# A binder for EIIA 2, one substitution at a time

The target is the phosphoenolpyruvate-dependent sugar phosphotransferase system, EIIA 2, from Negativicutes; the sequence shown may be one domain of it.

Target sequence: MELTKLLDREHIFLDTRVQSDKDAIHRLGEVLKQSGYINDKYIDAVLSREDEFPTGLQLSQQGIAIPHATPEGNVAENGIAVCRLTEPVYFHSMEDADDTVPVSMIFMLALKDANEHIDMLQKLFTMFQQEEQVEKLLTASTADDFQHAFLSALQ

Starting binder, the first working design: SYRRFLRVSRRVASEIRRLLPRIRDKIPRSIFDRYEELKNEVVDAHNAHVASGARPEKVMSSIKLNFFAVLQIVRWHIQ

Here is the predicted structure of the unmutated complex.
Amino acid sequence: MELTKLLDREHIFLDTRVQSDKDAIHRLGEVLKQSGYINDKYIDAVLSREDEFPTGLQLSQQGIAIPHATPEGNVAENGIAVCRLTEPVYFHSMEDADDTVPVSMIFMLALKDANEHIDMLQKLFTMFQQEEQVEKLLTASTADDFQHAFLSALQ
Amino acid sequence: SYRRFLRVSRRVASEIRRLLPRIRDKIPRSIFDRYEELKNEVVDAHNAHVASGARPEKVMSSIKLNFFAVLQIVRWHIQ
């Protein structure tokens, strides 16, 4: 997996605002689409899947979300887009869909095949367990620092 | 809390158990093995709590997050 294409620094938005969980998915999806990673059908699939299988997750420091869907031919390149928010927005919880989580960091995932998806989820949840790694992401002051911290944690 | 950890772990494990037969041929054996390991880790955390009152927040959080990883993988293969 080409690491700097996986999370391009141009797909990292620090200290920004979105209006809702759906708005975040639309904005992150549009970025991936404009870069040629996905099409509109993937964005629609992520919105639909988030309704059925929400991805909000409370970590010890902050809430996060990992909106994603099956590619079904709609993902041309493996990619992630990330926003870190100044004001949280509420995602429904992957723990209990009736609950909501105040989310401050959103990782939209677009992966072409099942093995890469399995590998990515295993690596992400390992990173989420490491409070020092999550803290580096929360406190990164530039997209380059965020990118470095994220890709290093995935190794 | 300890009570919330047990409730969440049992609920997620139950959902994974319900979904696994539908996708058995689609995912690696290692995911099944990881699910079984996590069930044993819940038992171990419970036994430690009963024996000493231990509430190792990092261990319980780790078990929950690993269950969520398996749950997301399993859910991805549903359709």

Every structure and every binding outcome here is computed, not measured at the bench, so whether any of these designs really binds is unknown.

## R75→E

Problem: Take R75, near the end of the binder's third helix, and make the substitution R75→E. A long, positively charged side chain becomes a shorter, negative one. Does the candidate bind better or worse than the working design?

Solution: Worse; binding is predicted to drop sharply. In the working design, R75 lies against the target's F53. With E75, the prediction no longer places the residue reliably against the target. The reversed charge and shorter reach probably both count against glutamate here. R75 stays.

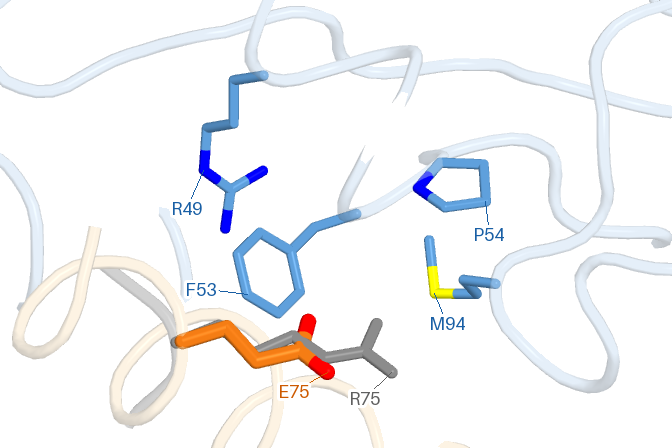
Close-up of R75→E, with the old side chain in gray, the new one in orange, and the target's R49, F53, P54 and M94 in blue. Here and below, any dashes link polar atoms that lie close in one sampled model; the text counts only contacts that most of the models share.

## S61→Y

Problem: Now move to the start of the third helix, where S61 is small and polar. The substitution is S61→Y, which brings in a large aromatic ring with a hydroxyl. Is this candidate a tighter or a looser binder?

Solution: Tighter, by prediction, and plainly so. S61 has no lasting contact with the target. Y61 packs against the target's L59 and S60, and its side chain hydrogen-bonds to the backbone of S60. The likely reason is size: tyrosine reaches a surface that serine leaves untouched. This is the only change, so the gain belongs to it. Y61 joins the working design.

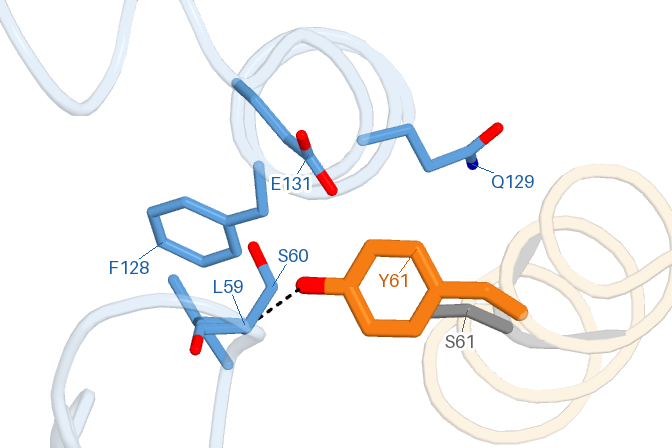
Close-up of S61→Y beside the target's L59, S60, F128, Q129 and E131.

## I73→W and W76→F

Problem: Two neighbors on the third helix change together. I73→W enlarges a hydrophobic side chain, while W76→F trims an aromatic one and removes its ring nitrogen. What is the verdict?

Solution: Detrimental, with a large predicted loss. I73 packs on the target's I118 and L121; W73 keeps only I118. W76 packs on T70, P71, A114 and H117 and hydrogen-bonds to H117 and to the backbone of A69. F76 still packs broadly, now touching A69 as well, but it cannot make those hydrogen bonds. Elsewhere, the binder's P28 lets go of I118. Lost polarity at 76 and excess bulk at 73 are both plausible causes, and this candidate cannot separate them. The working design keeps I73 and W76.

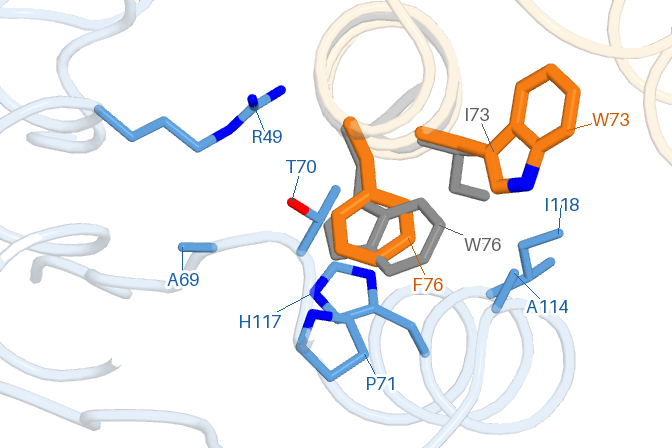
Close-up of I73→W and W76→F with the target's R49, A69, T70, P71, A114, H117 and I118.

## L65→F and F68→Y

Problem: Stay on the third helix and look at its hydrophobic face. L65→F adds an aromatic ring, and F68→Y adds a hydroxyl to an existing one. Can we adopt this candidate without worrying about losing binding?

Solution: No; binding is predicted to drop. Yet the local contacts grow. L65 packs on the target's F128 and Q129, and F65 adds L57 and L59. Y68 keeps F68's packing on L57, M94, E95 and F125 and gains a hydrogen bond to E95. The visible cost is at Y61, which gives up L59 and S60 for Q129. Perhaps the larger F65 crowds that end of the helix, but the pair is not separated. Both substitutions are dropped.

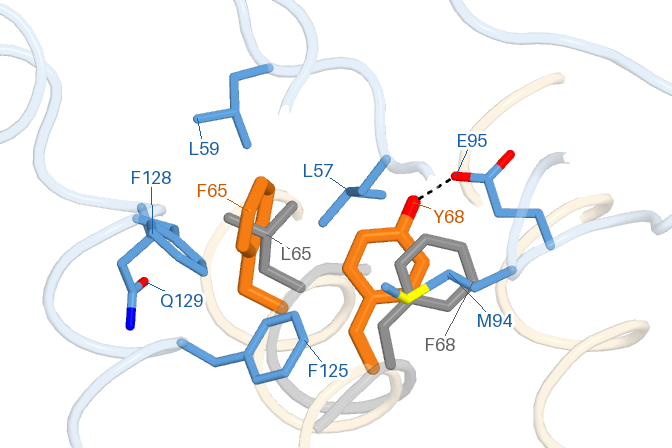
Close-up of L65→F and F68→Y with the target's L57, L59, M94, E95, F125, F128 and Q129.

## V8→A, F68→Y and A69→T

Problem: Here F68→Y returns with different company. V8→A shortens a side chain on the first helix, and A69→T adds bulk and a hydroxyl on the third. Beneficial, detrimental or neutral?

Solution: Detrimental, as predicted binding goes. A8 still touches the target's E95, as V8 does. Y68 again keeps the packing of F68 and adds a hydrogen bond to E95. T69 holds A69's contact with F125 and reaches Q122. Nothing in these contacts explains the loss. We can infer only that an added polar contact need not pay for itself; which substitution does the harm stays open. The working design is unchanged.

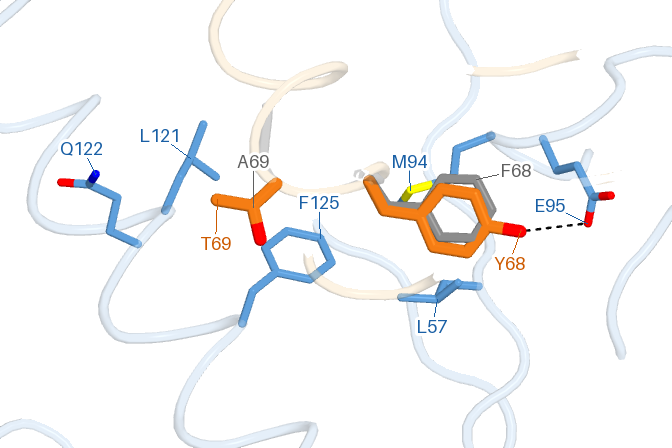
Close-up of F68→Y and A69→T with the target's L57, M94, E95, L121, Q122 and F125.

## P28→L and Q72→K

Problem: One change falls in the loop after the first helix, P28→L, and the other on the third helix, Q72→K. The first swaps a rigid residue for a flexible one; the second adds positive charge. Does the candidate bind better or worse?

Solution: Worse, with a large predicted drop. P28 packs on the target's I118, and Q72 on M94 and F125. After the change, neither L28 nor K72 has a dependable placement at the interface. A charged lysine is a doubtful partner for the hydrophobic M94 and F125, but that is an inference, and the proline change may matter as much. P28 and Q72 remain.

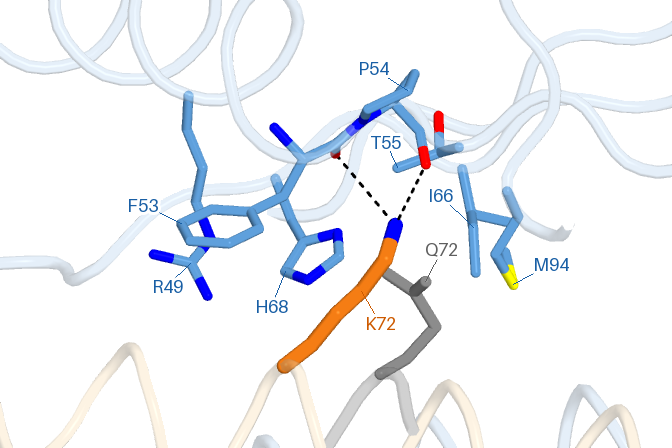
Close-up of Q72→K with the target's R49, F53, P54, T55, I66, H68 and M94.

## V8→R, L65→V and R75→I

Problem: This candidate puts a charge on the first helix with V8→R, shortens a hydrophobic residue with L65→V, and removes a charge with R75→I. Is it a tighter or a looser binder?

Solution: Looser, and by a wide margin in the prediction. V8 packs on the target's E95, and L65 on F128 and Q129. R75 packs on F53, its side chain hydrogen-bonds to the backbone of M94, and its own backbone bonds to R49. None of the replacements is placed with any certainty. Isoleucine cannot supply arginine's side-chain hydrogen bond, which may contribute, though the blame is shared among all three. None is kept.

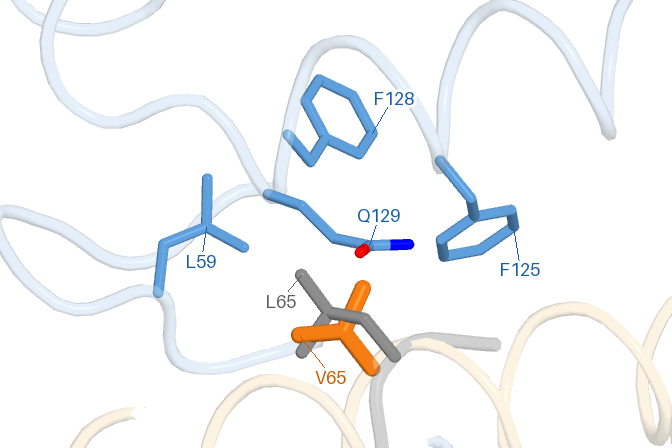
Close-up of L65→V with the target's L59, F125, F128 and Q129.

## E37→S and W76→Y

Problem: E37→S removes a charge on the second helix. W76→Y, on the third, exchanges a large aromatic ring for a smaller one with a hydroxyl. The verdict?

Solution: Beneficial; predicted binding improves. Residue 37 has no lasting target contact before or after. At 76 the contacts actually shrink: Y76 packs on the target's T70, A114 and H117, but loses P71 and the hydrogen bonds tryptophan makes to H117 and the backbone of A69. Elsewhere, R11 now packs on D96 and Q72 on L121. Tyrosine's smaller ring may simply sit more easily here, but the contacts do not settle it, nor do they show what S37 adds. Both substitutions enter the working design.

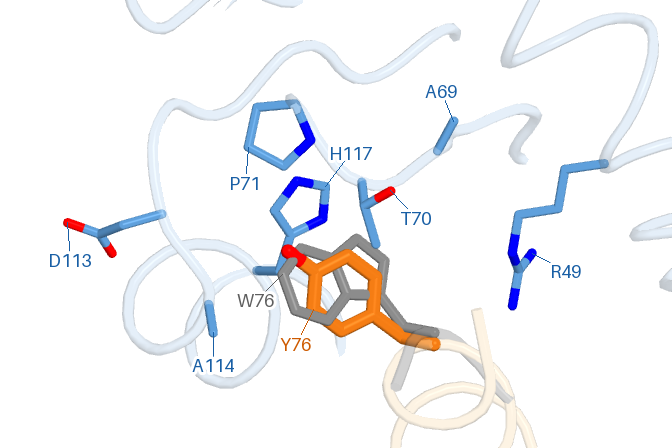
Close-up of W76→Y with the target's R49, A69, T70, P71, D113, A114 and H117.

## Y35→R, H46→F and A69→L

Problem: Two substitutions fall on the second helix, Y35→R and H46→F. The third, A69→L, enlarges a small hydrophobic residue on the third helix. Can this candidate be adopted without fear of losing binding?

Solution: No; a large loss is predicted. L69 does reach further than A69, adding the target's L121 and Q122 to F125. Residues 35 and 46 have no steady contact either way. The binder's L19 and R22 gain F53 and E52, but V8 loses E95, and S62 and N66 lose their hydrogen bonds to Q129. A better local fit at 69 apparently does not offset the changes elsewhere. Nothing carries forward.

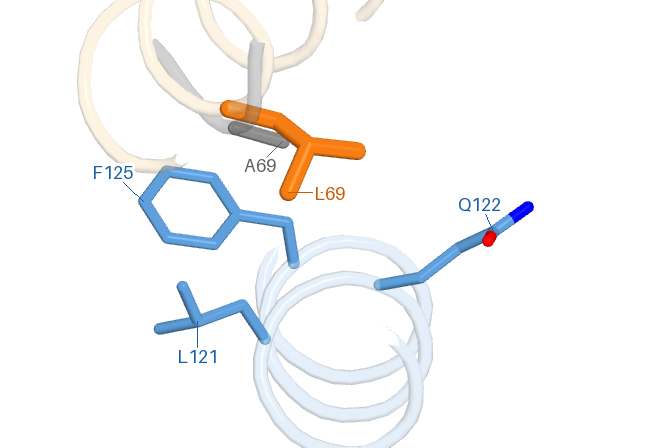
Close-up of A69→L, tried with Y35→R and H46→F, beside the target's L121, Q122 and F125.

## Y35→R and A69→L

Problem: Remove H46→F from the last candidate and keep the rest: Y35→R and A69→L, set against the same working design. Which label fits: beneficial, detrimental or neutral?

Solution: Detrimental, again with a large predicted loss. So H46→F is not needed for the failure. L69 makes the same wider contacts with the target's L121, Q122 and F125. R22 and R24 even form salt bridges with E52 and E72. Against that, V8 loses E95, P28 loses I118 and F68 loses F125. Swapping an aromatic residue for a charged one at 35 is a reasonable suspect, but R35 itself touches nothing steadily, so the contacts give no direct proof. Y35 and A69 stay.

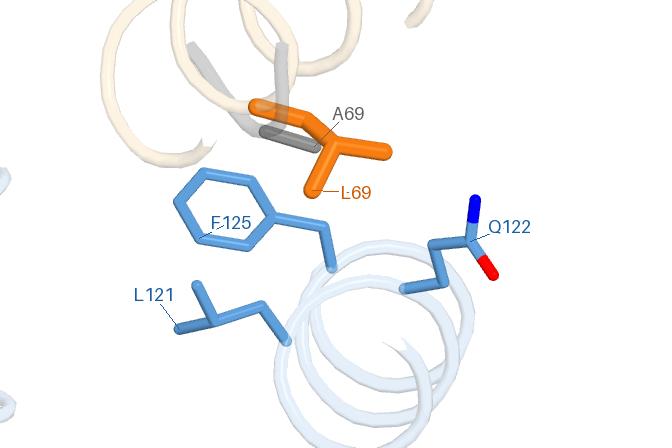
Close-up of A69→L, tried with Y35→R alone, beside the target's L121, Q122 and F125.

## R11→Y, N66→L and Q79→F

Problem: Three polar residues become aromatic or hydrophobic: R11→Y on the first helix, N66→L on the third, and Q79→F at the chain's end. Better or worse than the working design?

Solution: Worse; predicted binding falls far. R11 has a salt bridge with the target's D96, while Y11 only grazes E95. N66 hydrogen-bonds to Q129, and L66 keeps little more than a brush with it. F79 does gain, packing on R49, E52 and F53, with its backbone bonded to T70. The likely lesson is that new packing at the edge does not make up for lost polar contacts, though the three effects are not separated. The working design stands.

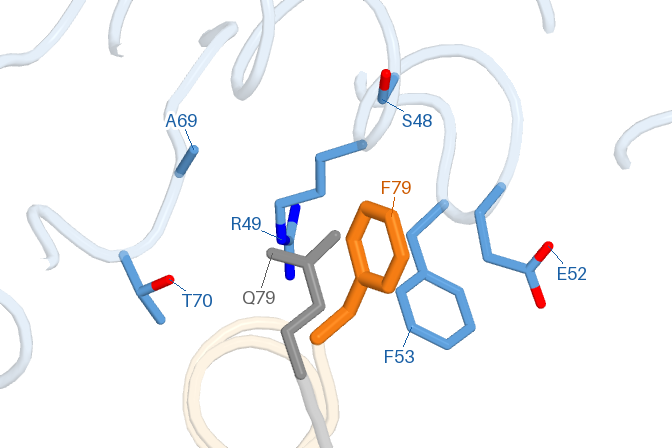
Close-up of Q79→F with the target's S48, R49, E52, F53, A69 and T70.

## S62→H and Y76→E

Problem: Both changes are on the third helix. S62→H introduces a larger polar ring, and Y76→E replaces an aromatic residue with an acid. Is the candidate tighter or looser?

Solution: Looser, and the predicted gap is large. H62 keeps S62's hydrogen bond to the target's Q129 and adds packing on it. E76 hydrogen-bonds to H117, and its backbone bonds to T70, but it no longer packs on T70 or A114. Losing an aromatic surface for a charged group is the likelier problem, since H62 keeps its contact; even so, the two arrive together. Neither is kept.

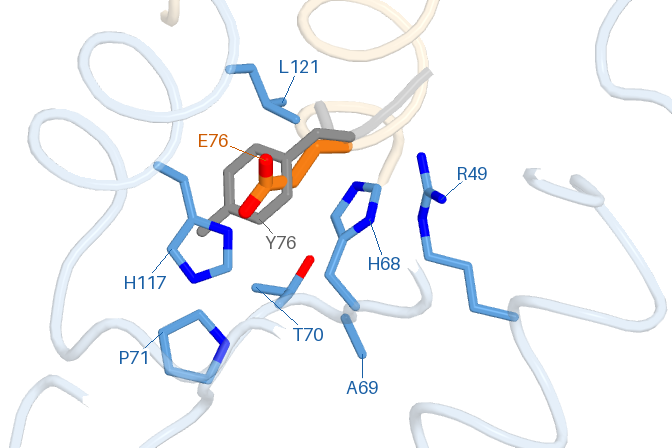
Close-up of Y76→E with the target's R49, H68, A69, T70, P71, H117 and L121.

## R11→N and F68→S

Problem: R11→N removes a positive charge from the first helix, and F68→S strips a large ring from the third. What verdict do you expect?

Solution: Neutral; predicted binding stays about the same. That may surprise you. N11 has no steady contact where R11 holds the target's D96, and S68 gives up broad packing for a hydrogen bond to E95. But the binder's K64 now forms a salt bridge with E95, and V12 packs there too. These new contacts may compensate for the losses. With no gain predicted, the working design keeps R11 and F68.

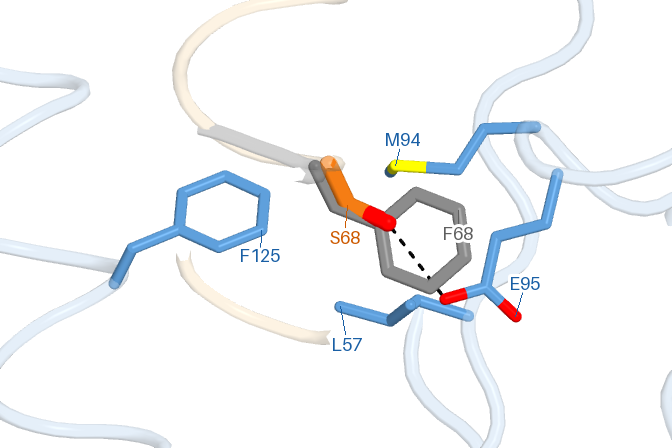
Close-up of F68→S with the target's L57, M94, E95 and F125.

## Y61→K and N66→L

Problem: Y61, adopted earlier, becomes a lysine in Y61→K, while N66→L makes a polar position hydrophobic. Can we take this candidate and expect binding to hold?

Solution: No; binding is predicted to drop heavily. Y61 packs on the target's L59 and S60 and hydrogen-bonds to the backbone of S60; N66 hydrogen-bonds to Q129. Neither new side chain is placed convincingly. Lysine lacks tyrosine's ring and leucine cannot hydrogen-bond through its side chain, so each could plausibly hurt. Their shares remain unknown, and both are set aside.

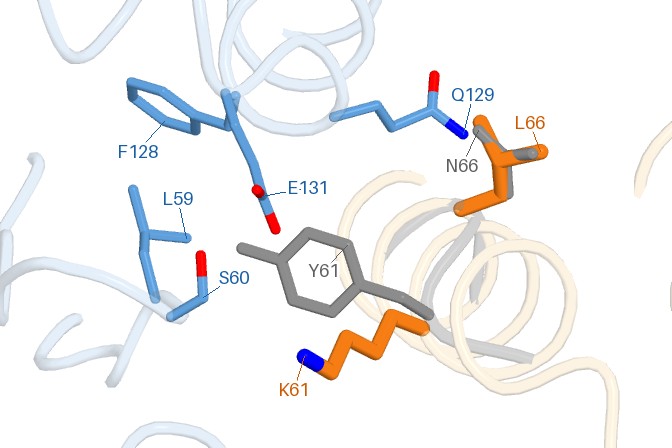
Close-up of Y61→K and N66→L with the target's L59, S60, F128, Q129 and E131.

## H49→F, P56→D and A69→L

Problem: A69→L comes back, this time with H49→F on the second helix and P56→D in a loop. Choose a label: beneficial, detrimental or neutral?

Solution: Beneficial; predicted binding improves. L69 packs on the target's L121, Q122 and F125, where A69 has only F125. Residues 49 and 56 make no steady contact before or after. Some contacts are lost: P28 leaves I118, and Q72 and I73 leave L121. Leucine's larger hydrophobic surface may help, but it makes the same contacts in the failed candidates with Y35→R, so it cannot take sole credit. All three substitutions are carried forward.

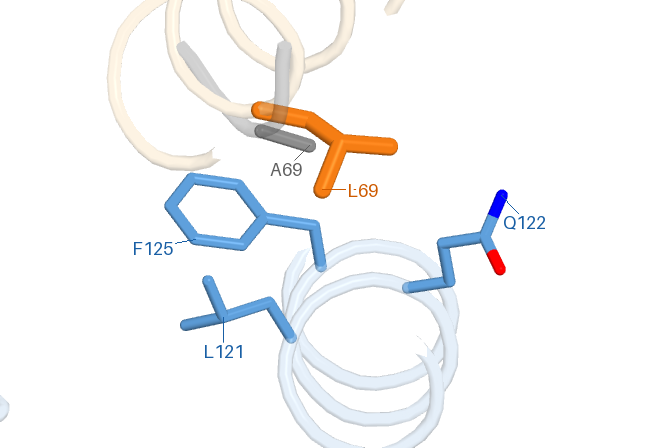
Close-up of A69→L, tried with H49→F and P56→D, beside the target's L121, Q122 and F125.

## R11→F

Problem: Return to the first helix with one substitution, R11→F, which trades a positive charge for an aromatic ring. Better or worse?

Solution: Worse; binding is predicted to drop. R11 packs on the target's D96 and forms a salt bridge with it. F11 barely meets E95. R34 gains contacts with N115, I118 and D119, which evidently do not compensate. A hydrophobic ring seems a poor match for this acidic patch. Because nothing else changes, the loss belongs to R11→F, and R11 stays.

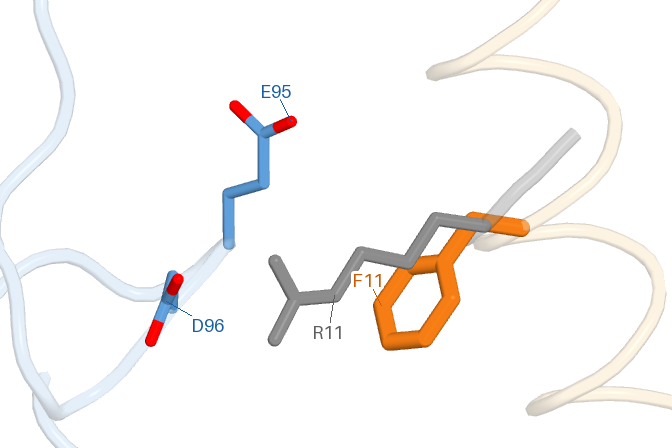
Close-up of R11→F with the target's E95 and D96.

## N66→D and Y76→W

Problem: N66→D adds a negative charge to the third helix, and Y76→W restores the starting design's tryptophan. Is this candidate tighter or looser?

Solution: Looser, by a large predicted margin. D66 keeps the hydrogen bond to the target's Q129. W76 gains P71, D113 and a hydrogen bond to H117, but loses I118. Elsewhere, R75 loses its bond to the backbone of M94, and Q72 loses F125. More contacts at 76 do not bring better binding; the larger ring may disturb its surroundings, though D66's added charge could also matter. Neither is adopted.

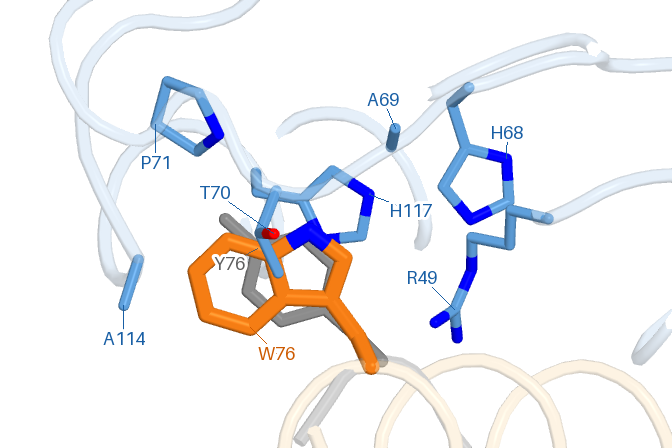
Close-up of Y76→W with the target's R49, H68, A69, T70, P71, A114 and H117.

## The design that remains

The overall best carries S61→Y, E37→S, W76→Y, H49→F, P56→D and A69→L, and it is predicted to bind far better than the start.

Final binder sequence: SYRRFLRVSRRVASEIRRLLPRIRDKIPRSIFDRYESLKNEVVDAHNAFVASGARDEKVMYSIKLNFFLVLQIVRYHIQ

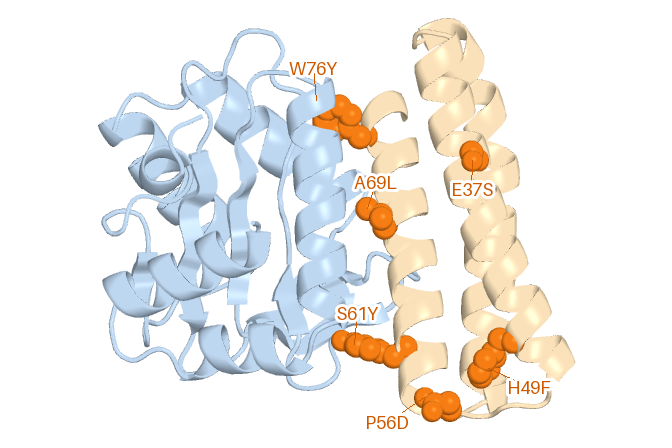
The whole final complex, with the target in pale blue, the binder in pale orange, and the side chains that differ from the start as orange spheres.

## What this target wants from a binder

The predictions favor a third helix that carries most of the interface, supported by the first. At 61, they favor tyrosine, which reaches the target's L59 and S60; that gain is isolated. At 65, 68 and 69, they favor hydrophobic side chains facing L57, L121, F125 and F128. Leucine suits 69 in the final design, though its benefit is not isolated. Tyrosine at 68 appears only in losing combinations, while serine there breaks even alongside R11→N.

At 76, the predictions favor tyrosine near T70, A114, H117 and I118. Phenylalanine, glutamate and a return to tryptophan all fare far worse, each with a partner change. At 66, keep asparagine for its bond to Q129; leucine and aspartate also fail only in company.

Charge matters at the edges. Arginine at 75 is strongly favored over glutamate, and arginine at 11 suits the acidic E95 and D96 better than phenylalanine does. Asparagine at 11 breaks even with F68→S, so the salt bridge may be replaceable. Keep Y35 too: arginine there accompanies large losses, for reasons the contacts do not show.

Above all, avoid judging a substitution by its new contacts alone. Several candidates gain contacts at the changed residue and are still predicted to bind worse.